# Substitutions in a minibinder against holo-[acyl-carrier-protein] synthase

The target is bacterial holo-[acyl-carrier-protein] synthase.

Target sequence: MILGVGIDIIEVARIQASYERFGERFVNRILLPEEIRYCLSHKVPAPFLAARFAAKEAISKAFGTGIGAQLGWQDMEVGRKESGEPFVILHEAGQKLLAARQARAVLVSLSHTQGHAAAVAILEGLS

Starting binder sequence: MSEEEEEEEEEEEKEELIEDISELIGDAMERAKRSGGTPEEVLEIALELFEIAIEKLENSGNLDKVYDEFEEEIDEYTEEFLEARRSR

Computed backbone of the complex, before any changes:
Amino acid sequence: MILGVGIDIIEVARIQASYERFGERFVNRILLPEEIRYCLSHKVPAPFLAARFAAKEAISKAFGTGIGAQLGWQDMEVGRKESGEPFVILHEAGQKLLAARQARAVLVSLSHTQGHAAAVAILEGLS
Amino acid sequence: MSEEEEEEEEEEEKEELIEDISELIGDAMERAKRSGGTPEEVLEIALELFEIAIEKLENSGNLDKVYDEFEEEIDEYTEEFLEARRSR
């Protein structure tokens, strides 16, 4: 059962500009350590940063909260399976919100090019 | 209008286009959900529509046409999904 859906598309250039302007302050605000390590391991990090930015926006929309007091940037983590497939890890307020919604998980899919990144998230119910 | 004001206005128009396209994809996801789509099926629809939208955004010489062309493709793709579910 689907309890909610969320989607976000963002220009990579917007993320590149934020990274150039704010540097580590930007990535530390948006991402957790493992996400930062993965994104910055690439020669051109901006598309990967943009995909995670879009993913967290999409997750917040699937919950219906947006990013804020109920669900912060640091309450969501985009992990990678051994296959490379993305998955969502919820922390702190994110875990509480998942339980309050009686949801099983958040499913995500991400895509990017040099110019754009996109993500979709689905809040999956228990049945 | 100055050159800076024209560039800022064009950037705002593209951001609005991206938001409008996102809403079209969201609407297609909701239609698929209401038609009994599984989480995996709804993700597949969304991902496919993303790839189409990004291709148009990056390759179009006329952003004014992108919305209408994309909206038409969403309608076609969504109908194919609905037909496939009626066959199951």
């Amino acid at each position: 059962m689907i309890l909610g859906v969320g989607i976000d598309i963002i220009e990579v250039a917007r993320i590149q500009a934020s990274y150039e302007r704010f540097g580590e302050r930007f990535v530390n605000r948006i991402l957790l350590p493992e996400e930062i390590r993965y994104c910055l391991s690439h020669k051109v990090p901006a598309p990967f940063l943009a995909a995670r930015f879009a993913a967290k926006e999409a997750i917040s929309k699937a919950f219906g909260t947006g990013i804020g007091a109920q669900l912060g940037w640091q309450d969501m983590e985009v992990g990678r399976k051994e296959s490379g497939e993305p998955f969502v890890i919820l922390h702190e307020a994110g875990q509480k919100l998942l339980a309050a919604r009686q949801a099983r998980a958040v499913l995500v899919s991400l895509s990017h090019t040099q110019g754009h990144a996109a993500a979709v998230a689905i809040l999956e119910g228990l049945s | 209008m100055s050159e800076e004001e024209e560039e800022e206005e064009e950037e705002e128009e593209k951001e609005e286009l991206i938001e409008d396209i996102s809403e079209l994809i969201g609407d297609a996801m909701e239609r698929a959900k209401r038609s009994g789509g599984t989480p995996e099926e709804v993700l597949e629809i969304a991902l496919e529509l993303f790839e189409i939208a990004i291709e148009k955004l990056e390759n179009s010489g006329n952003l004014d046409k992108v919305y209408d062309e994309f909206e038409e493709e969403i309608d076609e793709y969504t109908e194919e999904f609905l037909e496939a579910r009626r066959s199951r």

All structures and changes in binding described here are computational predictions, not experimental observations.

Round 1. The substitution L47->H alters a leucine in the binder's second helix that lightly touches target S109, L110 and S111. The variant is expected to be a far stronger binder and becomes the parent sequence. H47 forms a hydrogen bond with S109, and binder L43 and F50 also settle against that serine. The likely reason is that histidine offers a polar partner to a hydroxyl group that leucine cannot satisfy.

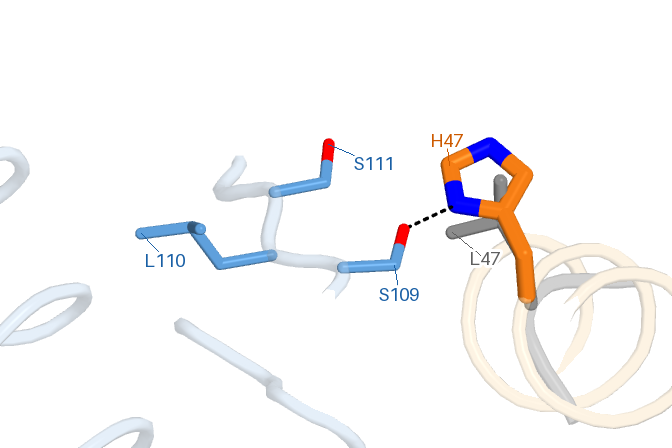
L47->H beside target S109, L110 and S111, with the old side chain gray, the new one orange and target residues blue. These views use one predicted model apiece and draw its polar contacts as dashes; the text counts only contacts that most of the models share.

Round 2. E15->K reverses the charge of a first-helix glutamate lying near the similarly charged target E11. The design ranks about level with the parent sequence and is not kept. K15 finds no lasting partner, which suggests that the repulsion it removes costs little.

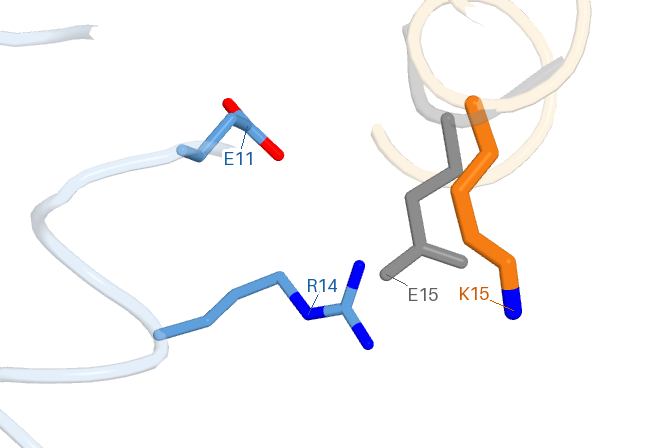
E15->K with target E11 and R14.

Round 3. Further along the first helix, E30->H replaces a glutamate that grazes target V5. Predicted binding is essentially unchanged, so E30 stays. Histidine makes the same marginal contact, probably too little for its chemistry to matter.

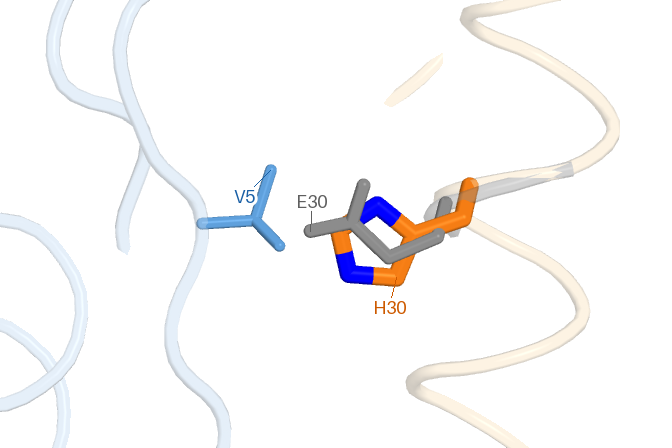
E30->H with target V5.

Round 4. T38->A shortens a binder loop residue in faint contact with target I2. The ranking hardly moves, and the parent sequence stands. Alanine is just as peripheral, so the threonine hydroxyl appears to add little to recognition.

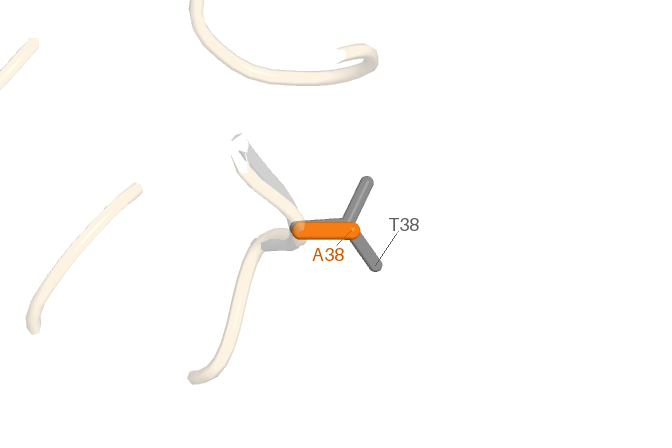
T38->A, with no target residue near enough to be drawn.

Round 5. E15->Q puts a neutral amide in place of the acid near target E11. This variant is expected to bind about as well as the parent sequence and is set aside. Q15 forms hydrogen bonds with target E11 and R14. These may merely replace bonds to water, a common reason why a new polar contact brings no net gain.

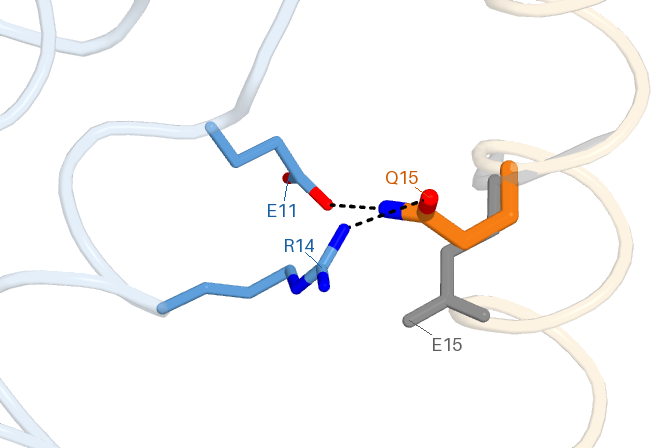
E15->Q with target E11 and R14.

Round 6. I25->L moves the branch point of a first-helix side chain that rests against target I7. The two designs rank alike, and I25 is retained. Leucine also meets I7, although binder M29 loses contact with target V120. Either aliphatic shape seems adequate for covering this nonpolar spot.

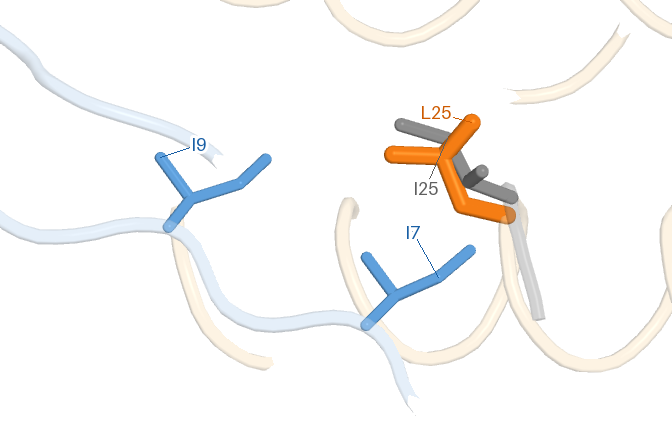
I25->L with target I7 and I9.

Round 7. L43->T places a smaller, polar residue in the second helix, where leucine covers target L107, V108, S109, V120 and I122. Little change in binding is predicted, and the substitution is dropped. Threonine only skims L107, S109, V120 and I122. The contacts do not explain why losing so much packing is tolerated.

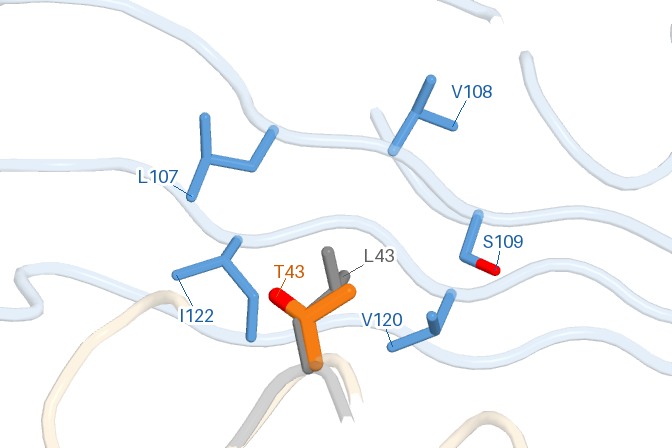
L43->T with target L107, V108, S109, V120 and I122.

Round 8. L43->M offers the same target patch, spanning L107 to S109, V120 and I122, a flexible, unbranched side chain. It ranks neither clearly higher nor lower, leaving leucine in place. Methionine reaches all the same residues, consistent with an even exchange of nonpolar surface.

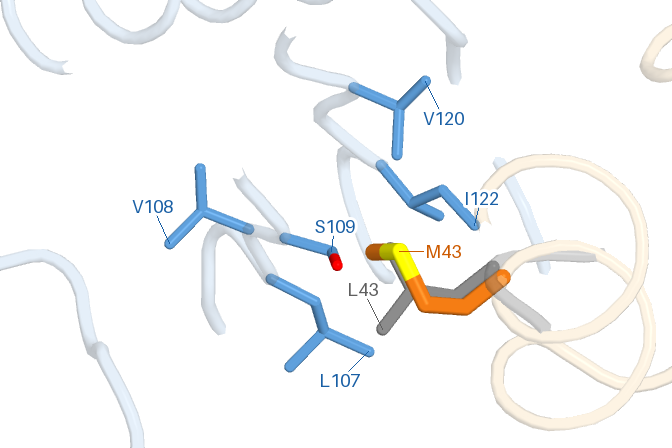
L43->M with target L107, V108, S109, V120 and I122.

Round 9. At the start of the second helix, P39->A removes a ring that lies against target I2 and E124. Expected binding stays about the same, and proline is kept. Alanine holds the contact with E124 but gives up I2, so that piece of packing seems dispensable.

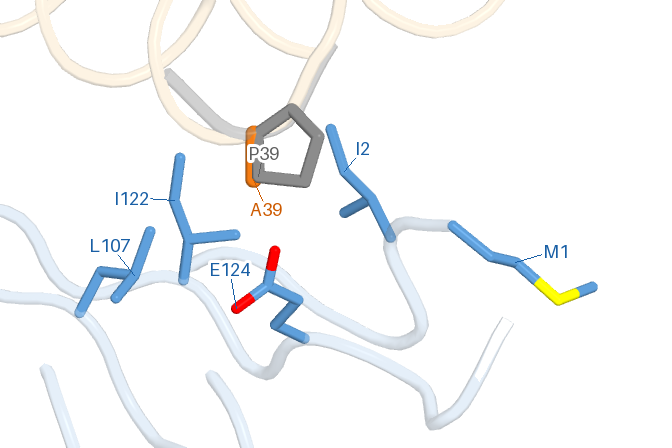
P39->A with target M1, I2, L107, I122 and E124.

Round 10. E30->R reverses the charge of the binder residue that brushes target V5. The variant ranks alongside the parent sequence and is not adopted. Arginine is no better engaged with V5, while binder K33 gains a hydrogen bond to the backbone of target I2. With acid, histidine and base all comparable, charge at position 30 appears unimportant.

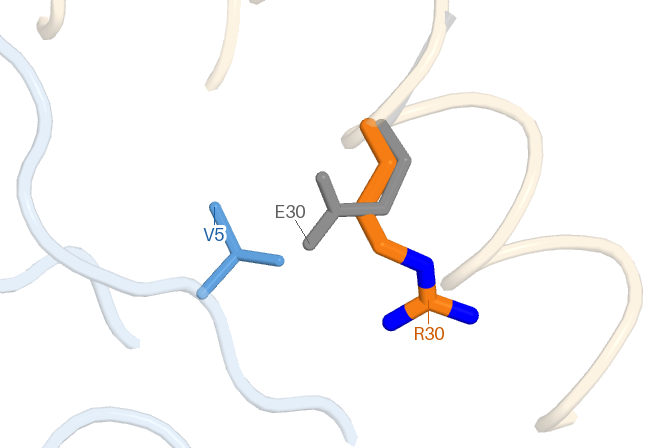
E30->R with target V5.

Round 11. S22->Y enlarges a first-helix serine that has only slight contact with target I7 and I9. The design ranks far lower, and S22 stays. Tyrosine lies against target I7, D8 and I9 and forms hydrogen bonds with D8 and the backbone of I9, but binder I18 loses its packing against target E11. The added contacts do not account for the decline. One possibility is that the ring needs more room than the interface allows and disturbs the seating of the helix.

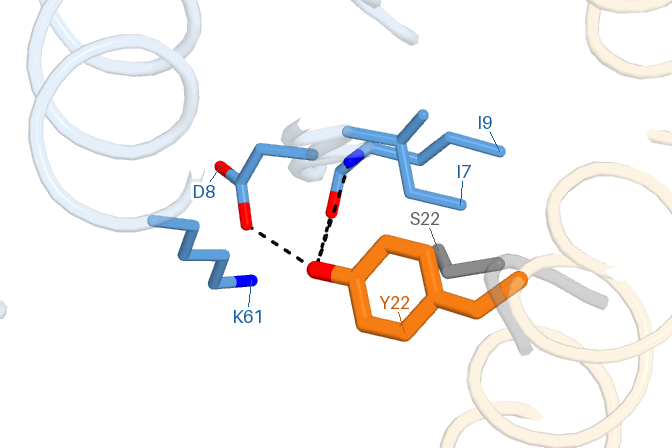
S22->Y with target I7, D8, I9 and K61.

Round 12. E40->P removes a negative charge near target E124, in the first turn of the binder's second helix. No real change in binding is expected, and the parent sequence continues. Proline makes a glancing contact with target L107. Helices often accept proline in their first turn, and the lost repulsion was probably weak.

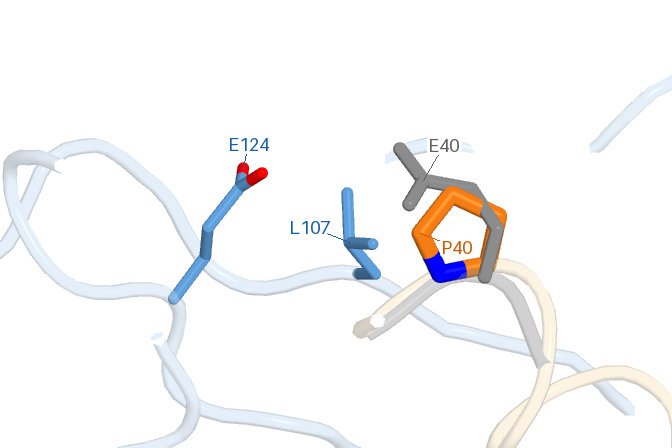
E40->P with target L107 and E124.

Round 13. F50->L exchanges a second-helix aromatic ring that spreads over target I7, S109 to S111, and A118 to V120. The result ranks about the same and is not carried forward. Leucine keeps A118, A119 and V120 and picks up I9, while binder I18 loses its packing against target E11. A smaller hydrophobic group can apparently stand in for the ring.

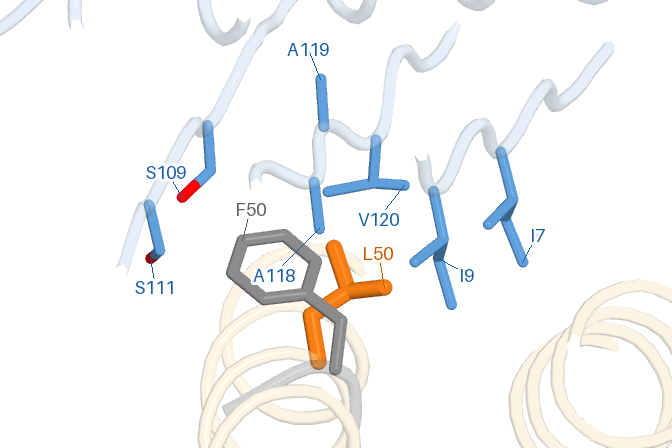
F50->L with target I7, I9, S109, S111, A118, A119 and V120.

Round 14. H47->Y replaces the binder histidine that is hydrogen bonded to target S109. The variant is expected to be a weaker binder, so histidine remains. Tyrosine loses the bond and touches target S109, L110 and S111 only loosely, much as leucine did. Its hydroxyl probably sits too far from the helix to pair with the serine, implying that the placement of the polar group matters.

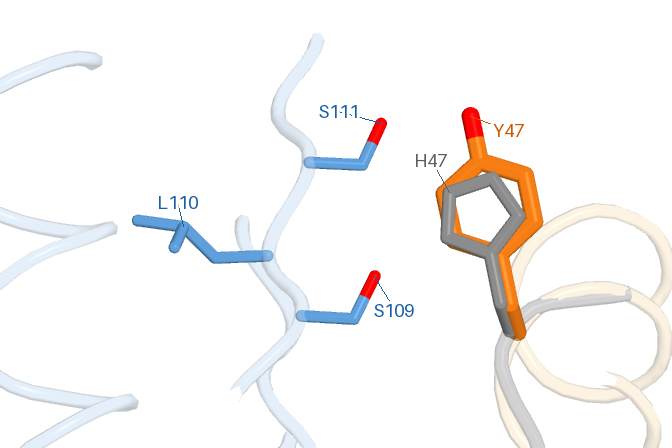
H47->Y with target S109, L110 and S111.

Round 15. L57->E introduces an acid where a second-helix leucine leans on target H116. A far weaker binder is expected, and the substitution is rejected. Glutamate scarcely reaches H116, and binder K14 loses both its hydrogen bond and its packing with that residue. Further away, binder P39 parts from target E124. Leucine likely provides a nonpolar rest for the histidine ring, supporting the neighbouring contacts in a way that a water-seeking carboxylate cannot.

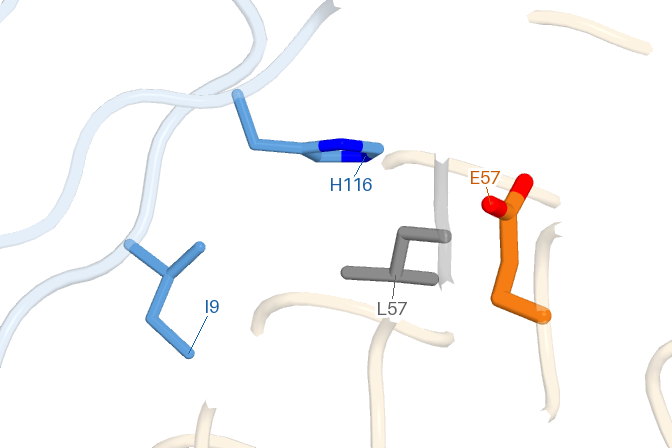
L57->E with target I9 and H116.

Round 16. K14->R changes a first-helix lysine that packs against target E11 and H116, forming a salt bridge with the former and a hydrogen bond with the latter. The ranking is much as before, and lysine is retained. Arginine preserves only the salt bridge. The lysine's contacts with H116 therefore seem expendable, and their loss alone is unlikely to explain round 15.

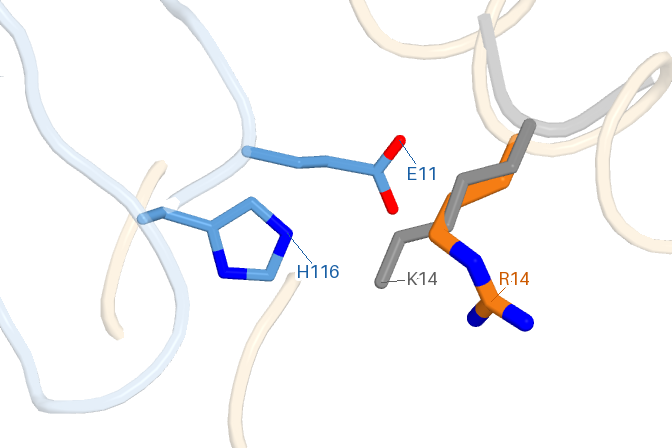
K14->R with target E11 and H116.

Round 17. K33->A trims a first-helix lysine that lies along target I2. Predicted binding holds roughly steady, and the parent sequence is unchanged. Alanine leaves only a trace of the contact. As in round 9, an individual contact with I2 appears to contribute little.

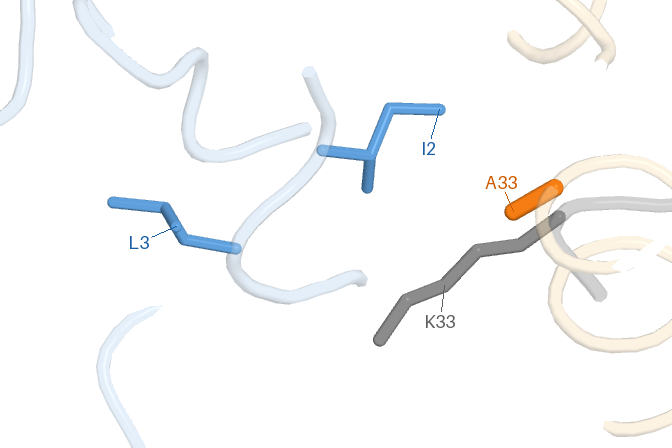
K33->A with target I2 and L3.

Round 18. F50->I puts a beta-branched side chain in place of the ring covering target I7, S109 to S111, and A118 to V120. The design ranks higher and becomes the parent sequence. Isoleucine has a smaller footprint, on target L110, A118 and A119. Binder E58 gains a hydrogen bond to the backbone of target Q114, while binder L43 loses target V120 and binder E51 loses a hydrogen bond to target S111. Since leucine brought no gain, shape probably matters more than size alone, perhaps by letting the helix settle differently against the target loop.

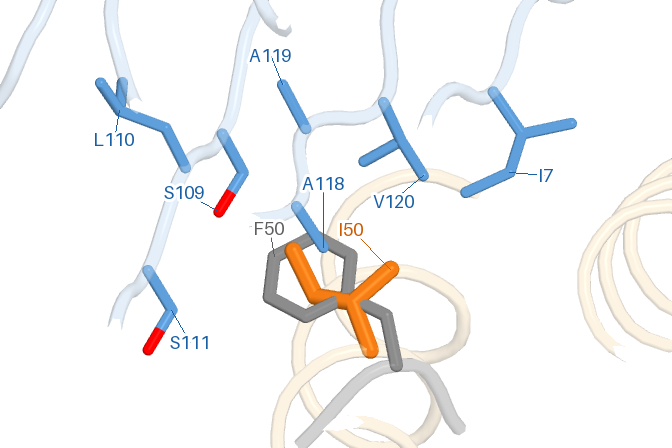
F50->I with target I7, S109, L110, S111, A118, A119 and V120.

Round 19. G26->Q adds a side chain at a first-helix glycine that just reaches target I7. It ranks on a par with the new parent sequence and is not kept. Glutamine lies against I7 and forms a hydrogen bond with the backbone of target V5. These gains may be offset elsewhere, as binder M29 leaves target I122 and binder E15 again approaches the like charge of target E11.

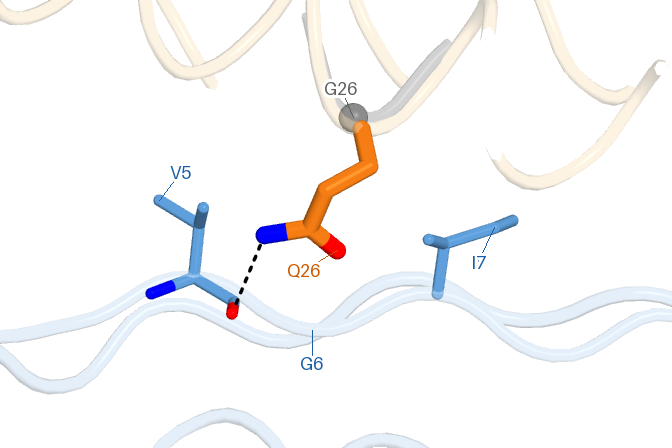
G26->Q with target V5, G6 and I7.

The best design overall carries L47->H + F50->I. It is expected to be a far stronger binder than the starting design, and its interface is modelled with confidence.

Final binder sequence: MSEEEEEEEEEEEKEELIEDISELIGDAMERAKRSGGTPEEVLEIAHELIEIAIEKLENSGNLDKVYDEFEEEIDEYTEEFLEARRSR

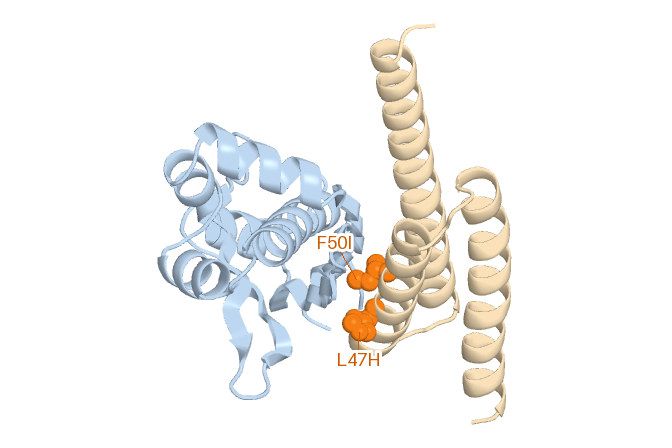
The final complex, with the target pale blue, the binder pale orange and the side chains from L47->H + F50->I as orange spheres.

The predictions favor helices that cover the target's nonpolar strand residues while supplying well-placed partners for its polar groups. On the binder, the clearest preferences are histidine at 47 to bond with target S109, isoleucine at 50 against target L110, A118 and A119, leucine rather than an acid at 57 beside target H116, and a small residue such as serine at 22. Around these, binder I18, I25, M29, V42, L43, A46 and I54 provide nonpolar packing, with some latitude at 25 and 43. Either lysine or arginine at 14 pairs with target E11, and binder E58 forms hydrogen bonds along target T113 to H116.

The substitutions to avoid are tyrosine at 22 or 47 and glutamate at 57. Relieving like charges at binder positions 15 and 40, or adjusting contacts near target I2 and V5, brings little predicted benefit. Against this surface, the predictions favor the fit of particular side chains over the sheer extent of contact.